# Designing a minibinder against a CopG family regulator

The target is a CopG family transcriptional regulator from Photobacterium.

Target sequence: MATKLRRLLVSLPPDVDAALARFSEVTGTPQSKFVVDCLRQNVNTLNTISDAVEAAREGDSKKSTDLLNRAIGEALTSAMSETEHFDSDSESES

Starting binder, 64 residues: SMGERILAASLLIQIAAKEIARTKKRMKEAPDDEEEMERLERRLRRATRNFNRAGDMLKRIVLQ

All structures and binding outcomes described here are computed, and none has been measured.

## The first helix, opposite target V53 and L76

Round 1 makes the substitution M2F at the start of the binder's first helix, where M2 rests against target V53. The variant scores level with the starting sequence, which remains the working design, the best so far. F2 also rests on target V53, so the ring appears to do the same job as the flexible methionine.

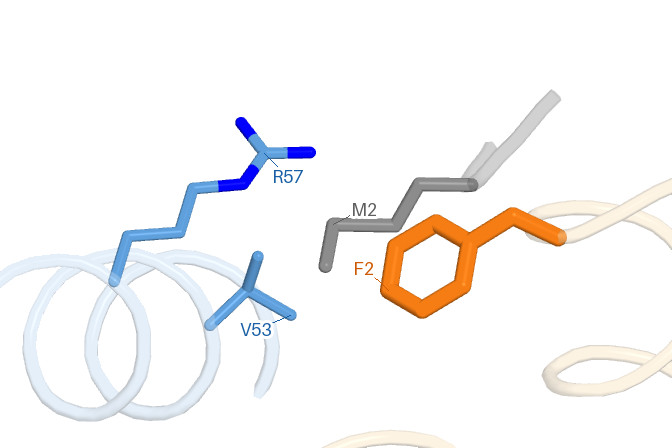
M2F beside target V53 and R57, with the old side chain in gray, the new one in orange and target residues in blue. Each close-up shows one of several predicted models, with close polar atoms joined by dashes; a bond that most other predictions lack is treated as absent in the text.

Round 2 combines M2F with A17V. Binder M2 touches target V53, while A17, farther along the same helix, lies against target L76. The pair scores far below the working design and is dropped. No reliable bound arrangement is predicted. Since M2F alone makes little difference, A17V is the likely cause: valine branches right next to the backbone and may not fit where a methyl group does.

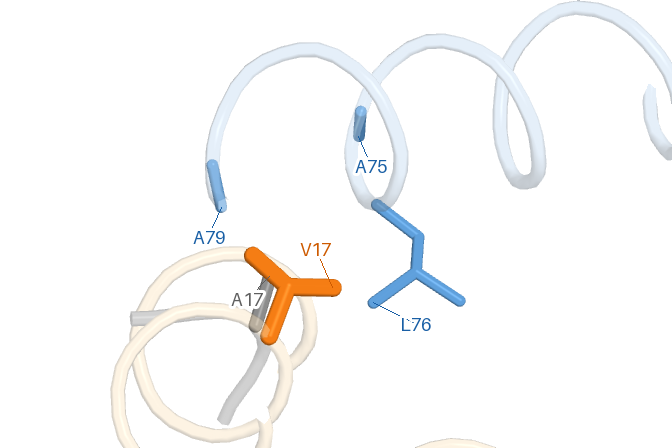
A17V with target A75, L76 and A79.

## Both helices, around target I72 and I49

Round 3 tries L58S in the binder's second helix, where leucine meets target L68 and I72. This scores far below the working design, and the binder can no longer be placed with confidence. Serine is short and polar, so it probably leaves these two greasy target side chains without a partner. L58 stays.

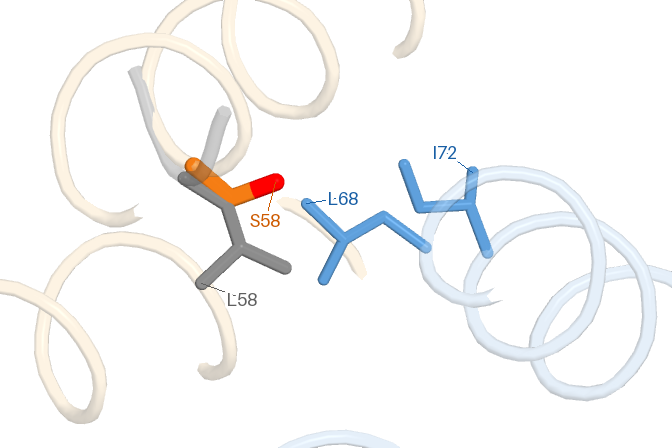
L58S with target L68 and I72.

In round 4 the substitution is I13H, at a first-helix residue that only grazes target I72 and A75. The result falls far below the working design, with no dependable pose, and I13 is kept. Such light contacts do not explain so large a loss. One possibility is that a polar ring suits this nonpolar spot in neither shape nor chemistry.

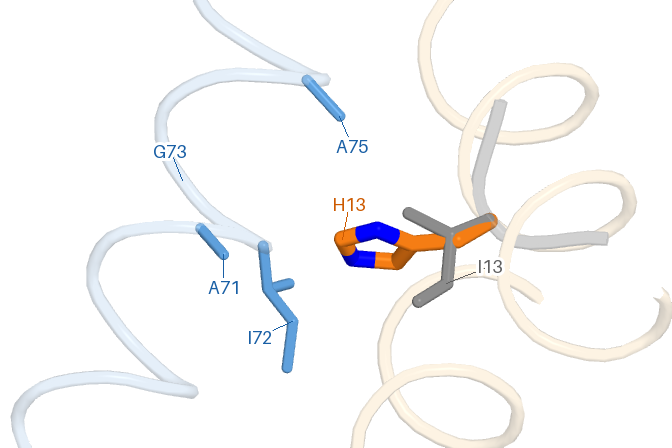
I13H, laid onto the earlier design's pose, with target A71, I72, G73 and A75.

Round 5 changes both helices, with A21Q and F51W. Binder A21 sits against target A79 and M80, and binder F51 against target I72 and L76. Together the substitutions score far below the working design, and neither is kept. The predicted complex is too uncertain to read. Both side chains grow, so crowding is plausible, but the loss cannot be assigned to either one.

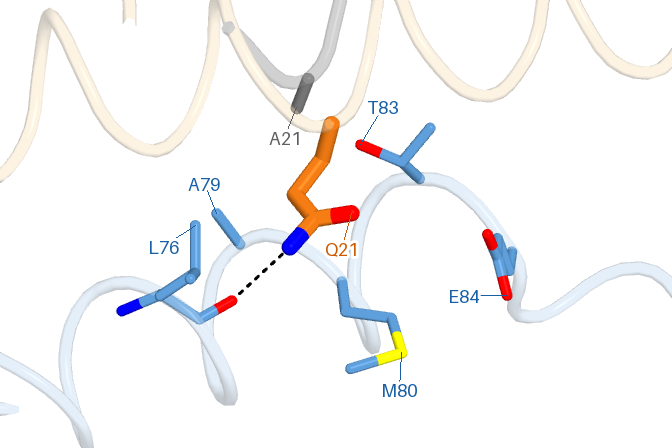
A21Q with target L76, A79, M80, T83 and E84.

Round 6 puts two rings on the first helix, I6F and I13F. Binder I6 contacts target I49, and I13 lies just within reach of target I72 and A75. Scoring far below the working design, this variant is set aside. It has no convincing placement on the target. Phenylalanine is hydrophobic like isoleucine, which suggests that size or shape is the trouble at one or both sites.

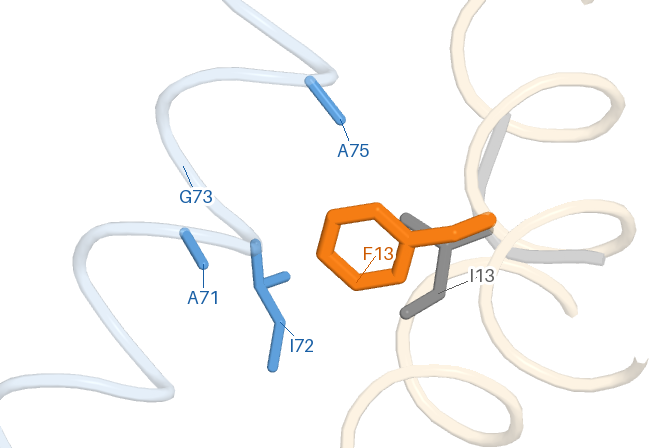
I13F, overlaid on the earlier design's pose, with target A71, I72, G73 and A75.

Round 7 makes I6K alone, replacing the isoleucine that leans on target I49. It scores far below the working design and yields no trustworthy pose, so I6 stays. Burying a charge beside an isoleucine means giving up water without gaining a polar partner, a cost that probably accounts for the result.

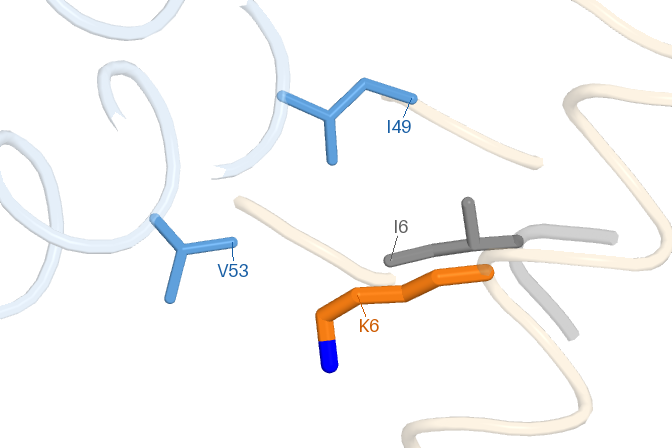
I6K with target I49 and V53.

Round 8 pairs I13A with K18N. Both original binder residues make only glancing contact, I13 with target I72 and A75, and K18 with target A79. The variant lands far below the working design and is discarded, its position on the target unresolved. Alanine removes hydrophobic bulk, and asparagine favors a helix less than lysine does. Either could matter, and this round cannot separate them.

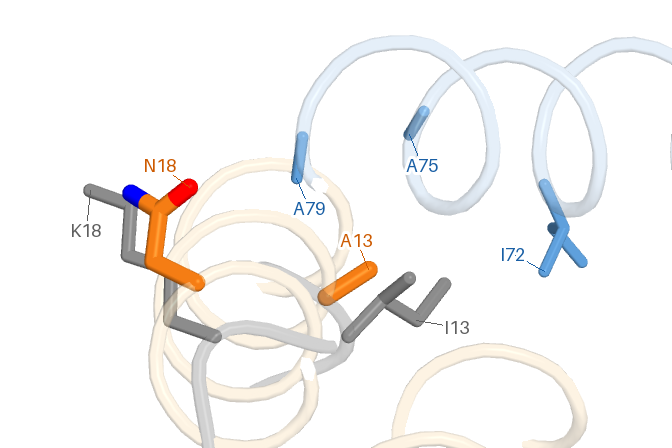
K18N and I13A with target I72, A75 and A79.

## The helix ends and their neighbors

Round 9 introduces K25M and L63F. Binder K25, late in the first helix, touches target T83. L63, at the end of the second, skims target A56, S61, S64, T65 and L68. The pair scores below the working design and is not adopted. M25 reaches target T83 and E84, and F63 settles on target A56, S61 and S64, but binder V62 loses target A52. The ring may disturb its neighbor, although neither substitution is tested alone.

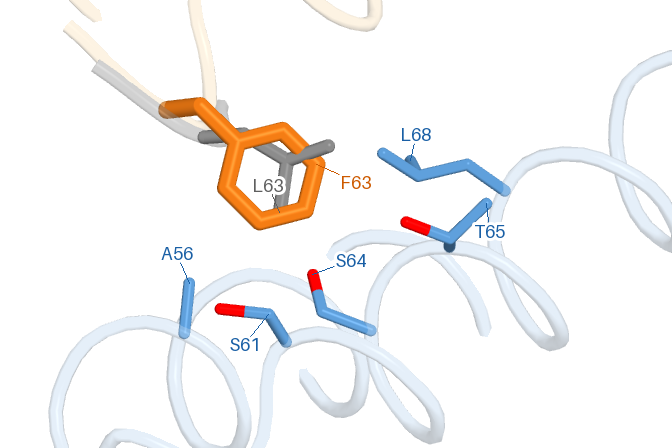
L63F with target A56, S61, S64, T65 and L68.

Round 10 joins I13M to L63D. Binder I13 brushes target I72 and A75, and L63 loosely borders the target patch that includes A56 and L68. This combination scores far below the working design, which stays unchanged. Without a credible pose, any reason is tentative: aspartate may be unwelcome near target L68, or methionine may fail to reproduce the shape of isoleucine.

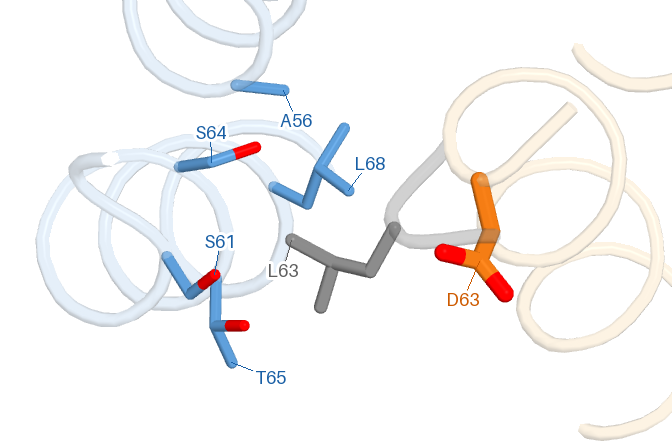
L63D with target A56, S61, S64, T65 and L68.

Round 11 returns to the binder methionine on target V53, with M2L. The variant scores about the same as the working design, so M2 is retained. L2 makes only faint contact with target V53 and R57. As methionine, phenylalanine and leucine all fare alike, close packing here seems to contribute little.

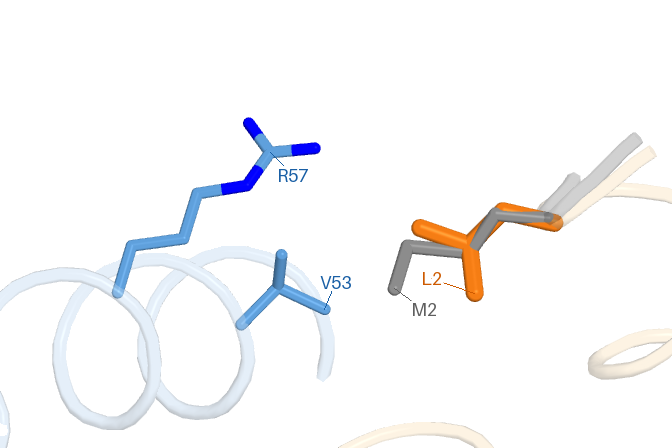
M2L with target V53 and R57.

## The faces toward the target's helices

Round 12 tests A21W, where the binder's small alanine meets target A79 and M80. It scores below the working design, and A21 stays. W21 spreads over target L76, A79, M80 and T83 and hydrogen bonds to the backbone of L76. Meanwhile binder I20 loses target L76, and binder K25 loses target T83. The large ring probably props the helix away from the target, gaining its own contacts at its neighbors' expense.

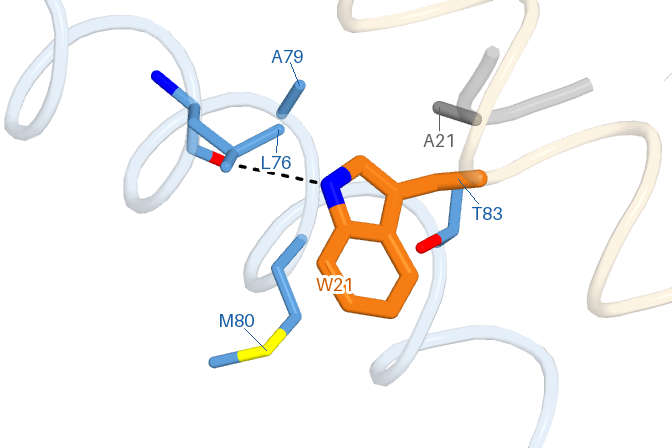
A21W with target L76, A79, M80 and T83.

Round 13 alters the second helix with F51H and L58I. Binder F51 lies on target I72 and L76, and L58 on target L68 and I72. The variant comes in far below the working design and is dropped. No clear binding mode emerges. Histidine brings polarity to a hydrophobic patch, and isoleucine moves the branch of the side chain toward the backbone, so either or both may spoil the fit.

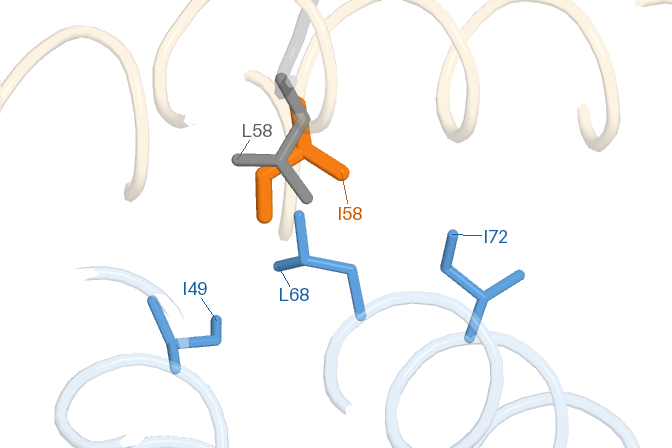
L58I with target I49, L68 and I72.

Round 14 makes S10F and R22M in the first helix. Binder S10 scarcely reaches target I49, and R22 has no consistent partner on the target. The pair scores above the working design, and both substitutions are carried forward.

F10 now lies against target N42 and L46, and M22 against target F23 and T27. Binder L11 and L12 also pick up target V16, and Q14 picks up target C38, while binder I6 loses target I49 and L58 loses target I72. The added nonpolar surface seems to let the first helix engage a further region of the target, though the share of each substitution is unknown.

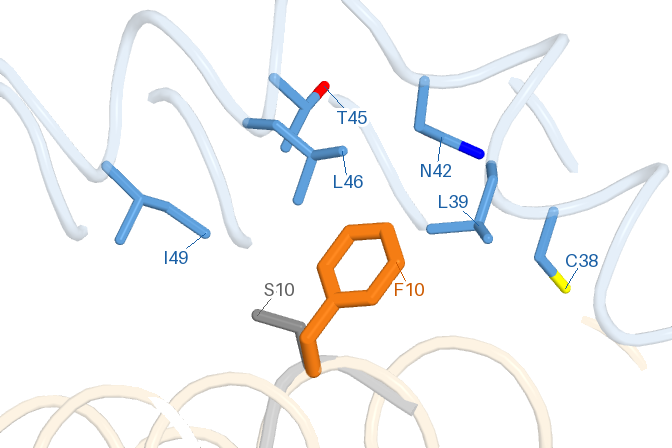
S10F, with the old binder laid onto the new pose, beside target C38, L39, N42, T45, L46 and I49.

Round 15 applies A17G to the new working design, in which binder A17 presses on target A75 and L76. The variant scores far above that design and replaces it.

G17 itself only skims target L76, A79 and M80. Elsewhere, binder E4 gains a hydrogen bond to the backbone of target S11, L7 meets target V10, and I6 recovers target I49. In exchange, binder F10 loses target L46, L11 loses target V16, and K18 loses a salt bridge with target E82. Glycine usually destabilizes a helix, but removing the methyl group may let this one seat more snugly along its length. That reading also fits the result with the bulkier valine in round 2.

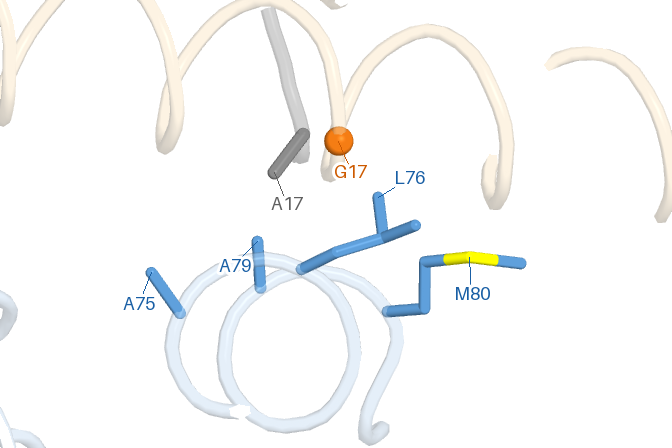
A17G with target A75, L76, A79 and M80.

Round 16 tries E19L, at a first-helix glutamate that lies against target F23. It scores on a par with the working design, which keeps E19. L19 touches the same target ring, while binder I13 loses target A75. The nonpolar stem of glutamate may already supply what this contact needs.

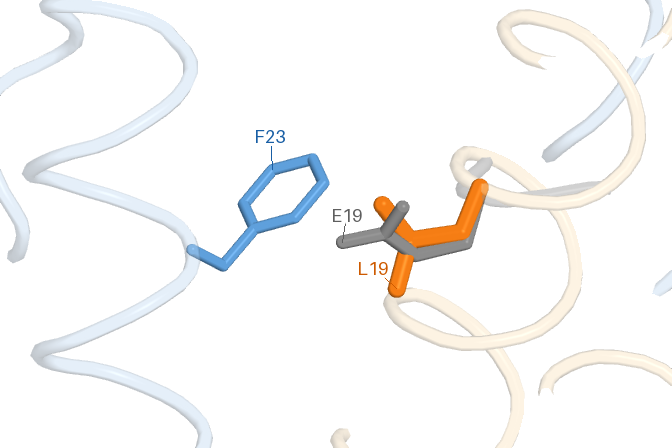
E19L with target F23.

## The whole interface

The best design overall comes from round 15 and carries S10F, A17G and R22M. It scores far above the starting binder, and its interface is predicted with confidence.

Final sequence: SMGERILAAFLLIQIAGKEIAMTKKRMKEAPDDEEEMERLERRLRRATRNFNRAGDMLKRIVLQ

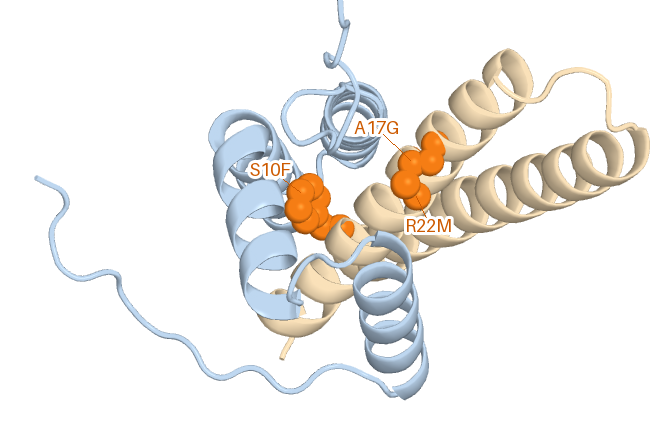
The final complex, with the target in pale blue, the binder in pale orange and the side chains that differ from the start as orange spheres.

The predictions favor a long, mostly hydrophobic first helix with small residues facing target L76, A79 and M80. Glycine at binder position 17 is the clearest single gain, and alanine does better than tryptophan at 21. Larger nonpolar side chains are favored as a pair at 10 and 22, with F10 on target C38, L39, N42 and A75, and M22 on target F23 and T27. Between them, binder Q14, I15 and K18 also line the modelled interface, though none is varied alone.

The predictions also favor keeping the existing hydrophobic contacts: binder I6 on target I49, I13 on target A75, and L58 on target I49, L68 and I72. Binder F51, on target I72 and L76, probably belongs with them, but it changes only alongside other residues. Positions 2 and 19 tolerate the hydrophobic replacements tried without benefiting.

For predicted binding, the things to avoid are charged or polar side chains at binder positions 6, 13 and 58, and added bulk at 17 and 21, even when a larger residue would touch more of the target.